# Reshaping a nanobody against a putative sterol carrier protein

The target is a putative sterol carrier protein from Clostridia, possibly a single domain of it.

Target sequence: MFTLEETVEKLKENISAPPGMEATTATYQFILEGDGGGNYILKFQDGRGSIEQGTAENPDVTITMQVSDFIDLVSGKLNAITAFMTGKLTISGDFNLALKLQSLL

Starting nanobody: QVQLQESGGGLVQAGGSLRLSCAASGNTFSIIFMGWYRQAPGKEREFVAGIYGSLTVYADSVKGRFTISRDNAKNTVYLQMNSLKPEDTAVYYCAAFVNTDGEWYWGQGTQVTVSS

Modelled complex:
């Protein structure tokens, strides 16, 4: 069974040295709703990505979804573009940055 | 700013076909998603079909019956609806997402009524 904690650890591996993000400086806020959810900050700078629990004051983009859909997204069971079109994922802020993240998952 | 104009709705017998059109005007170069959503009386709006670049996505309830396509020269998206069922009866809305302002734009809706 995948937990949110296990999913976050897998995501850390996916983003730690992300190809195509070498020049990207960005802060992503994830708001994960539902039982077992939480708030997570993904930061990209100097070709490195990291994730930590918390709420950023002024993120470049905010992504909101149910925790179960987030688990499916990171595990590869849910396509990010499909999730956006069907309303399982909502985006506020810089959508082009969200698209860059989608290509890493 | 983007404006969307739907057309092609109407009354049709079960098993029949309709083609919806959605013409976009204004700052159309910034549109990255276009799609169709529908809302039946007393129900929440639901996704029908969408297009992003070469990717098309369909709700399970319409797969194999509906086809979304785009004519970039006319800034128009089409929804070909075949093998229509009474449960397809709804107001169909065209939607576009504009990446430069991060906003969804919606048409006024067009009624599709499928009689048995």

The site is largely hydrophobic, built around the target's helical residues I81, F84, M85, T86 and F95. The nanobody meets it with all three binding loops, CDR1 to CDR3, and with framework residues Y37 and F47. Numbering runs sequentially along each chain rather than by an antibody scheme.

All structures and changes in binding here are computed, and none has been checked by experiment. Each design adds substitutions to the incumbent, the best nanobody so far.

## Design 1: I51L, V57I, N99K

What do two conservative CDR2 substitutions and a CDR3 lysine do?

Result: Computed binding goes down. In the incumbent, I51 grazes target M85 and V57 rests against it, while N99 touches target F95 and hydrogen-bonds to target N96. The variant cannot be placed reliably, so its contacts offer no explanation.

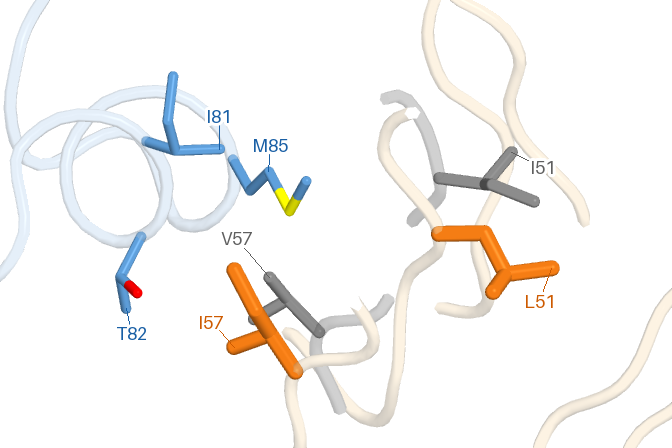
V57I and I51L near target I81, T82 and M85, with old side chains gray, new ones orange and target residues blue. The close-ups each come from a single predicted structure, whose polar contacts are dashed; some don't hold up in repeat predictions, and the text doesn't count them.

## Design 2: Y52I, N99H

What if CDR2 gives up a ring and CDR3 gains one?

Result: Predicted binding is weaker. The pair replaces the tyrosine lying against target I81 and L99 and the asparagine bonded to target N96. With no dependable structure, neither can be singled out.

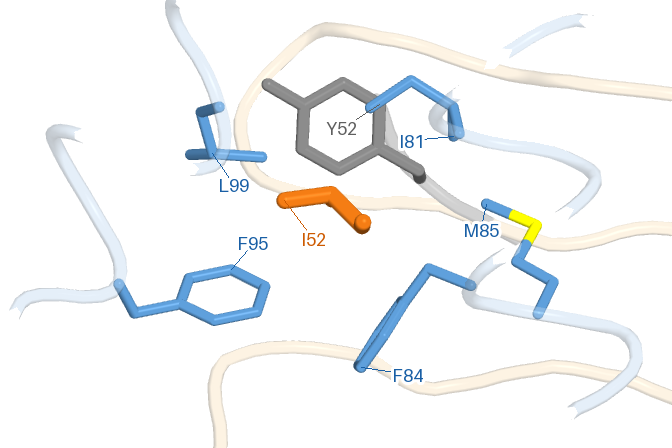
Y52I beside target I81, M85, F95 and L99.

## Design 3: I32N, I51V

How does a polar CDR1 residue fare alongside a smaller one in CDR2?

Result: This design is less likely to bind, by the model. I32 covers target F95, whereas I51 only skims target M85. An amide may be a poor partner for that phenyl ring, but the variant's position is uncertain.

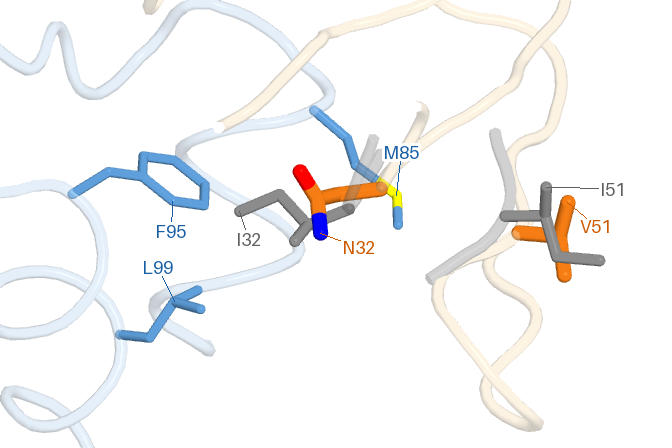
I32N and I51V with target M85, F95 and L99.

## Design 4: I32F, N99L, W104L

Suppose CDR1 takes a phenylalanine and CDR3 two leucines: what follows?

Result: Computed binding is about level, and the incumbent stays. F32 keeps target F95 and adds target I81 and L99. The leucine at 99 touches target F95 and L99 but cannot make asparagine's side-chain hydrogen bond, and L104 loses the tryptophan's hold on target F84. Gains and losses may cancel.

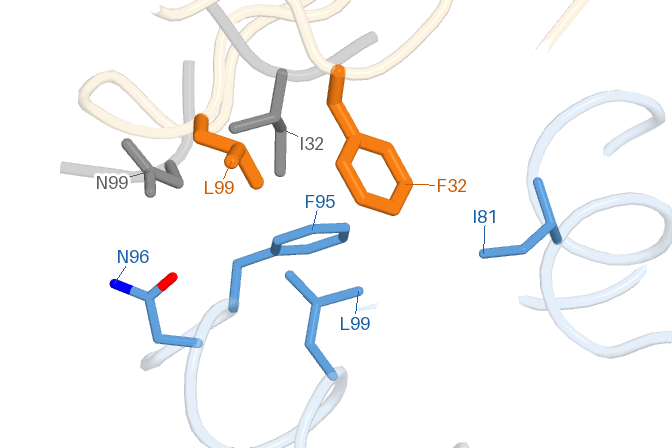
I32F and N99L among target I81, F95, N96 and L99.

## Design 5: V57A, N99W

What comes of shrinking a CDR2 side chain and enlarging one in CDR3?

Result: The pair is predicted to weaken binding. Alanine offers target M85 less surface than valine, and tryptophan is far bulkier than the asparagine beside target F95 and N96. Either could matter, as no clear binding mode emerges.

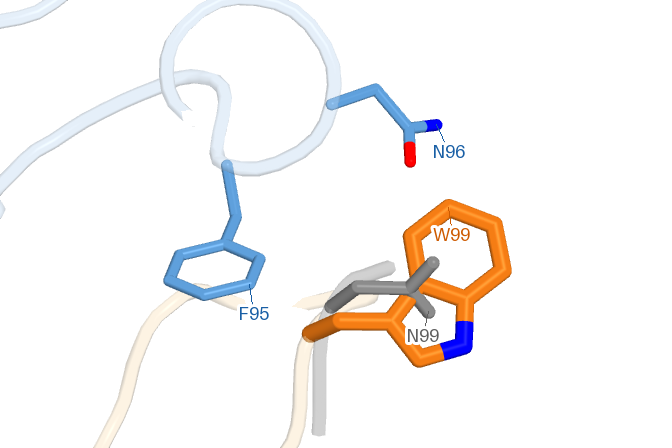
N99W next to target F95 and N96.

## Design 6: F33W, I51M

How do a larger CDR1 ring and a flexible CDR2 side chain perform?

Result: The design is inferior by the score. Both original residues face target M85, F33 closely and I51 marginally. Tryptophan might crowd that spot, though no trustworthy structure shows it.

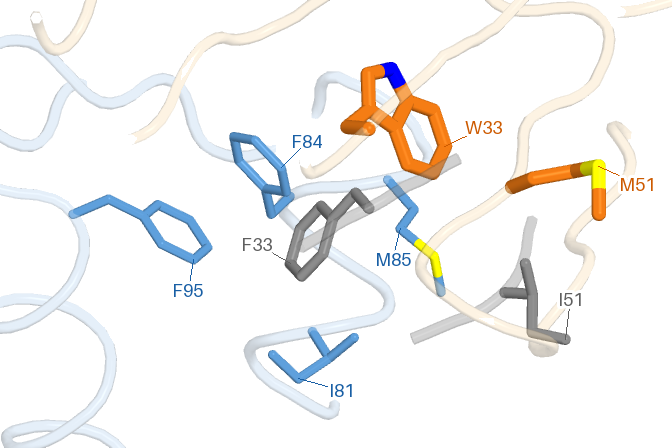
F33W and I51M near target F84, M85 and F95.

## Design 7: I32V, F33Y, Y52I

What happens when two CDR1 substitutions accompany the CDR2 isoleucine?

Result: Computed binding goes up, and this becomes the incumbent. V32 retains target F95, and Y33 touches target F84 as well as M85. I52 trades target I81 for M85 and F95 while keeping target L99. Closer cover of this hydrophobic cluster plausibly outweighs N99's lost hydrogen bond to target N96. Y52I also appears in design 2, so its company seems to matter.

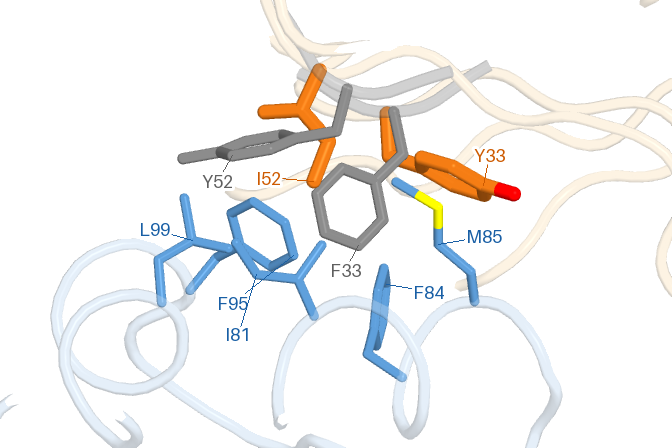
Y52I and F33Y against target F84, M85, F95 and L99.

## Design 8: I52P, F97L, N99S

What is the effect of a CDR2 proline with two smaller CDR3 residues?

Result: Predicted binding is much weaker. In the incumbent, I52 and F97 both lean on target F95, F97 also reaches target F84 and I91, and N99 bonds to the backbone of target F95. Proline could distort CDR2, but the variant has no settled placement to confirm that.

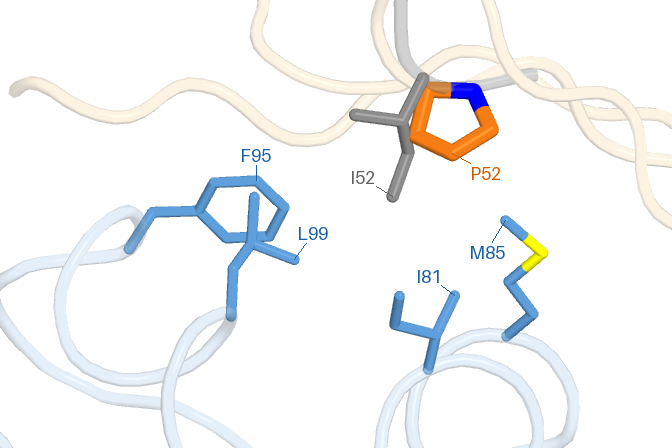
I52P, laid onto the earlier design's pose, with target M85, F95 and L99.

## Design 9: G50S, V57G, F97Y

What if CDR2 loses one glycine and gains another, while CDR3 adds a hydroxyl?

Result: Computed binding drops sharply, and the complex is poorly defined. G50 lies just beside target M85, and V57G removes a side chain resting on that methionine. Tyrosine may also bring a polar group too near target F84, I91 and F95.

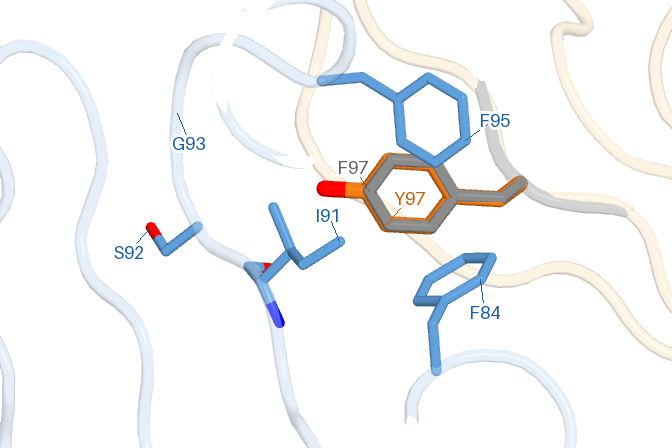
F97Y, laid onto the earlier design's pose, with target F84, I91 and F95.

## Design 10: G50M, N99A, W104K

How does methionine in CDR2 combine with alanine and lysine in CDR3?

Result: The design is far inferior by the score. Methionine needs room near target M85, alanine cannot bond through its side chain to target F95's backbone, and lysine replaces the ring against target F84 with a charge. Without a credible complex, these remain possible causes.

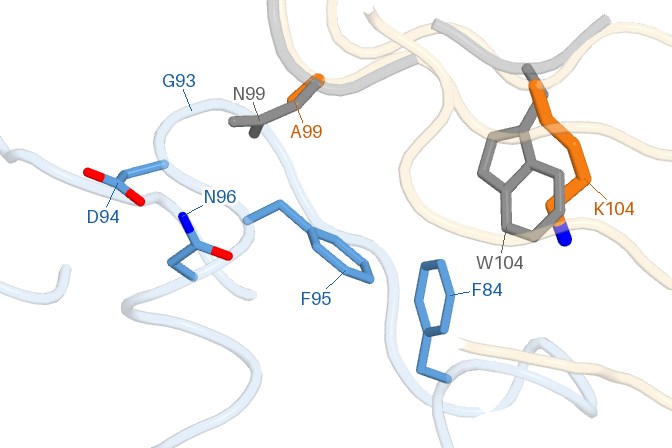
N99A and W104K, laid onto the earlier design's pose, near target F84 and F95.

## Design 11: F97L, W104F

What follows from trimming two CDR3 aromatics while keeping them hydrophobic?

Result: The pair is predicted to strengthen binding and is carried forward. L97 keeps target F84 and F95 but releases I91, and F104 still meets target F84. Nanobody T100 now settles against target G93 with a backbone-to-backbone hydrogen bond. The smaller side chains may let the loop reseat, and F97L alone evidently need not explain design 8.

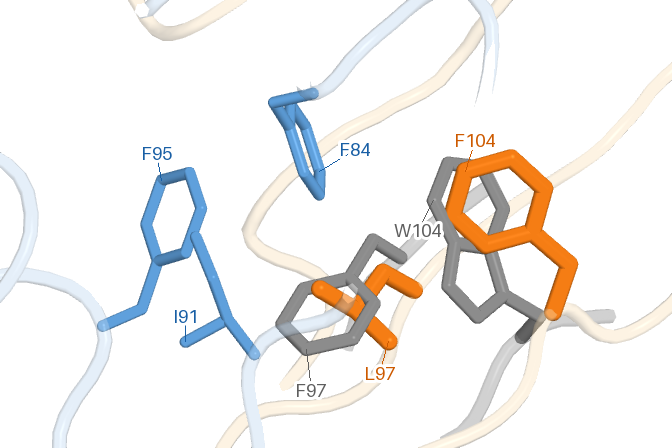
F97L and W104F beside target F84, I91 and F95.

## Design 12: V57E, T100V, D101R

What do an acid in CDR2 and valine and arginine in CDR3 bring?

Result: Computed binding goes down steeply. E57 keeps target M85 and gains a hydrogen bond to target T82. However, V100 loses threonine's contacts, including backbone hydrogen bonds with target S92 and G93. Position 101 stays peripheral, near target S92. The loosened loop, or a charge beside methionine, may cost more than the new bond returns.

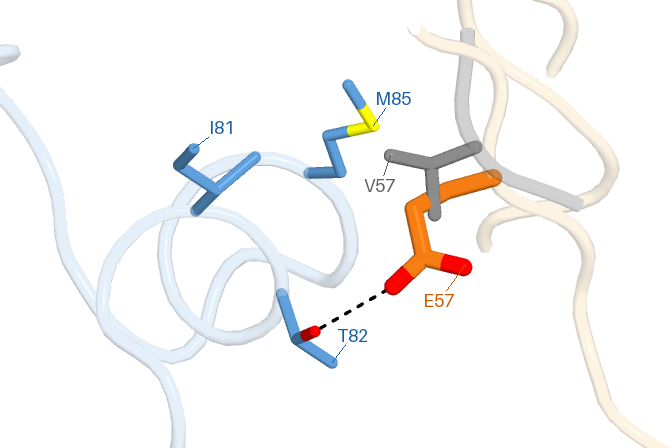
V57E with target I81, T82 and M85.

## Design 13: V98G, N99H

How do neighbouring glycine and histidine substitutions affect CDR3?

Result: This variant is much less likely to bind, by the model, and cannot be positioned with confidence. N99 bonds to target F95's backbone in the incumbent. V98 has no lasting target contact, but glycine there could make the loop too flexible.

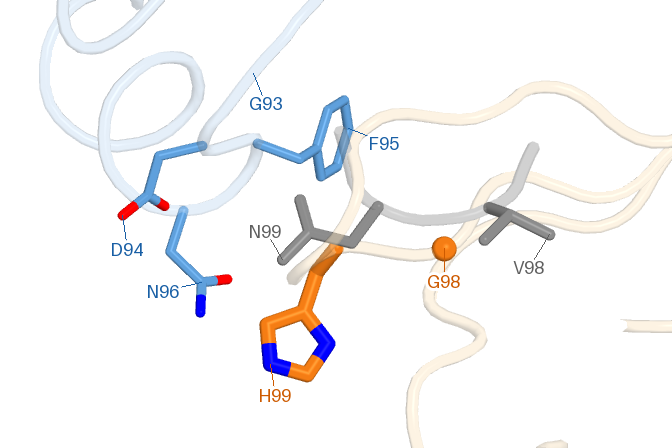
N99H and V98G near target G93, D94, F95 and N96.

## Design 14: L97F, N99H, G102S

What if that histidine comes with phenylalanine and serine elsewhere in CDR3?

Result: Predicted binding is stronger, giving a new incumbent. F97 meets target F84 and F95, as leucine does. H99 gives up the bond to target F95 and only brushes it and G93, while T100 loses its hold on target G93. Where glycine merely skirts the target's strand, S102 lies against target S92 and hydrogen-bonds to the G93 backbone. That anchor may compensate, though no design isolates it.

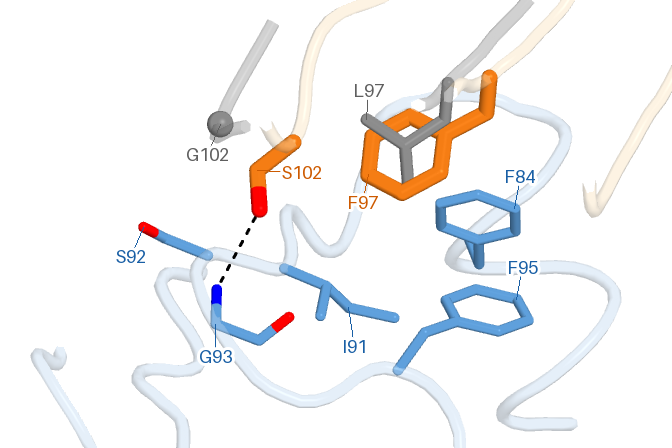
L97F and G102S with target F84, S92, G93 and F95.

## Design 15: I52V, L55M, V57T

How do three modest substitutions within CDR2 add up?

Result: Together they are predicted to weaken binding greatly. I52 spans target F84, M85 and F95, L55 covers target I81, and V57 adjoins target M85. A shorter side chain at 52 and a polar one at 57 may erode this packing, but the new arrangement is unresolved.

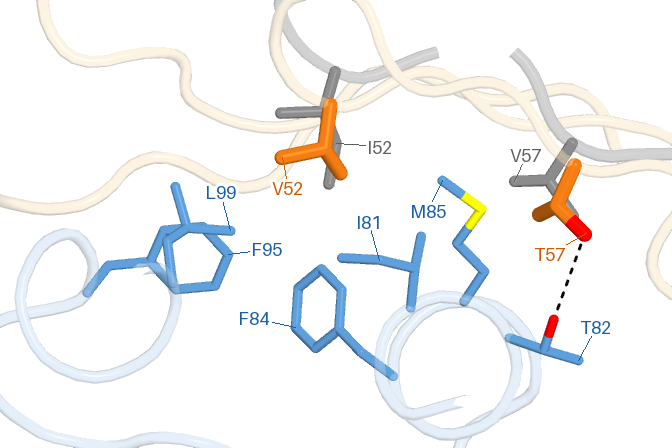
I52V and V57T near target I81, F84, M85 and F95.

## Design 16: V32P, L55N, F97I

What does one substitution in each loop do?

Result: Computed binding falls a long way. Yet P32 still touches target F95, N55 target I81, and I97 target F84 and F95. Nanobody V57 even adds target T82, and S102 target I91. The contacts do not explain the loss, which might reflect loop strain or an amide against a hydrophobic surface.

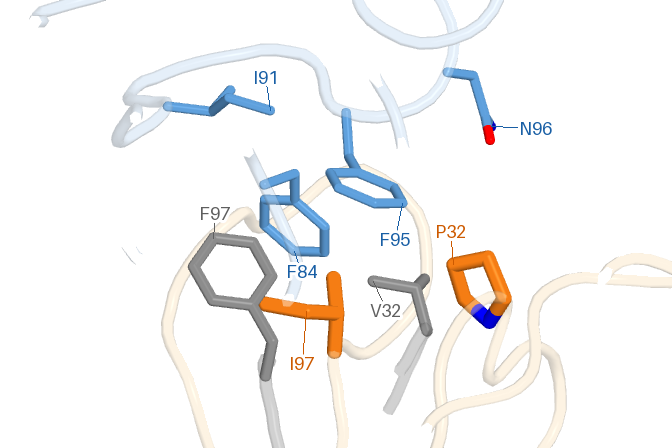
F97I and V32P beside target F84, I91 and F95.

## Design 17: Y33I, F97W, F104M

What happens when one CDR1 aromatic and two in CDR3 are exchanged?

Result: The design is greatly inferior by the score. All three original rings touch target F84. Removing two and enlarging the third probably spoils their fit, although the model finds no convincing complex.

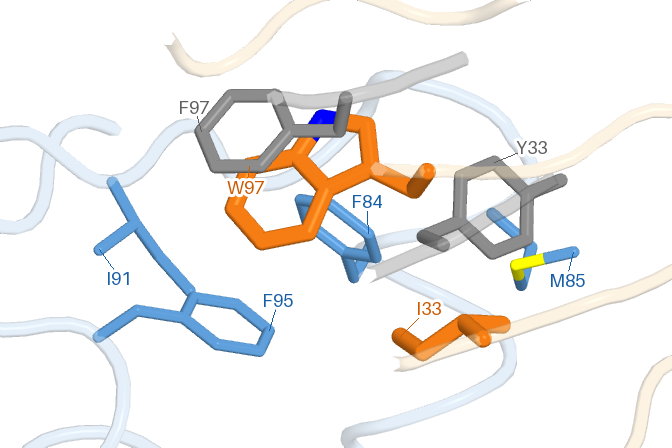
Y33I and F97W with target F84, M85 and F95.

## Design 18: Y33F, F97V, S102T

How does restoring CDR1's phenylalanine fare with two beta-branched residues in CDR3?

Result: Predicted binding is far weaker, with no reliable structure. Y33 loses its hydroxyl near target F84 and M85, valine may fall short of target F84 and F95, and threonine's methyl could disturb the bond to target G93.

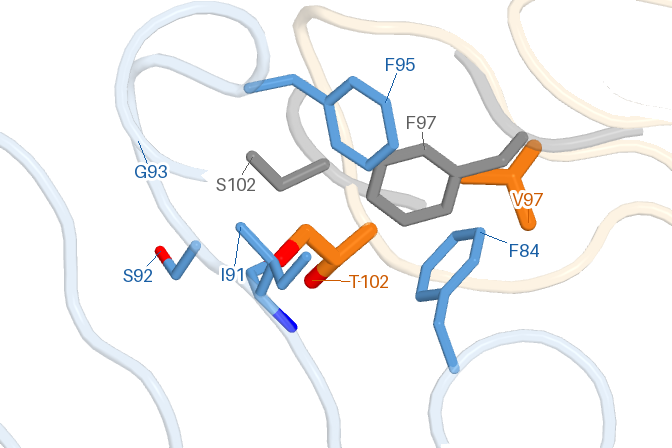
S102T and F97V near target F84, S92, G93 and F95.

## What this target wants

Design 14 is the best overall, carrying I32V, F33Y, Y52I, N99H, G102S and W104F. Its predicted binding is far stronger than the starting nanobody's, and its modelled interface is moderately confident.

Final nanobody: QVQLQESGGGLVQAGGSLRLSCAASGNTFSIVYMGWYRQAPGKEREFVAGIIGSLTVYADSVKGRFTISRDNAKNTVYLQMNSLKPEDTAVYYCAAFVHTDSEFYWGQGTQVTVSS

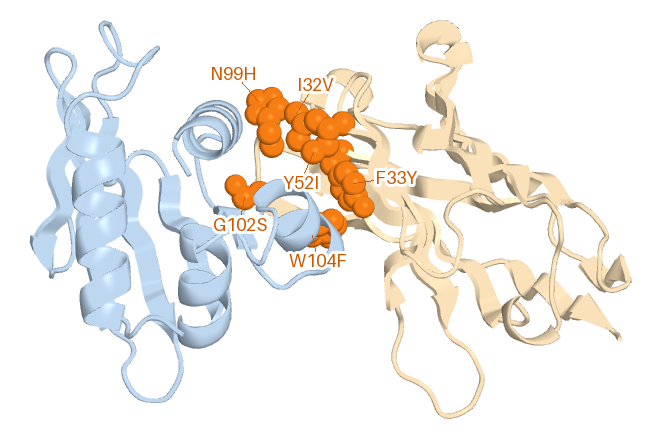
The final complex, with the target pale blue, the nanobody pale orange and side chains that differ from the start as orange spheres.

The predictions favor close hydrophobic cover of target F84, M85 and F95. The nanobody supplies rings at 33 and 104, phenylalanine or leucine at 97, and aliphatic side chains at 32, 52 and 57, with L55 over target I81. Framework F47 against target M85 and T86, and Y37 bonded to the M85 backbone, are never varied.

At the edge, the predictions favor a CDR3 hydrogen bond to target G93, from serine at 102 or the backbone of T100. Position 99 accepts asparagine or histidine, depending on its neighbours.

They disfavor designs that put prolines or new glycines in the loops, charged or polar replacements at the aliphatic contacts, or tryptophan at 33 or 97. Because substitutions always arrive in groups, these preferences describe combinations more securely than single residues.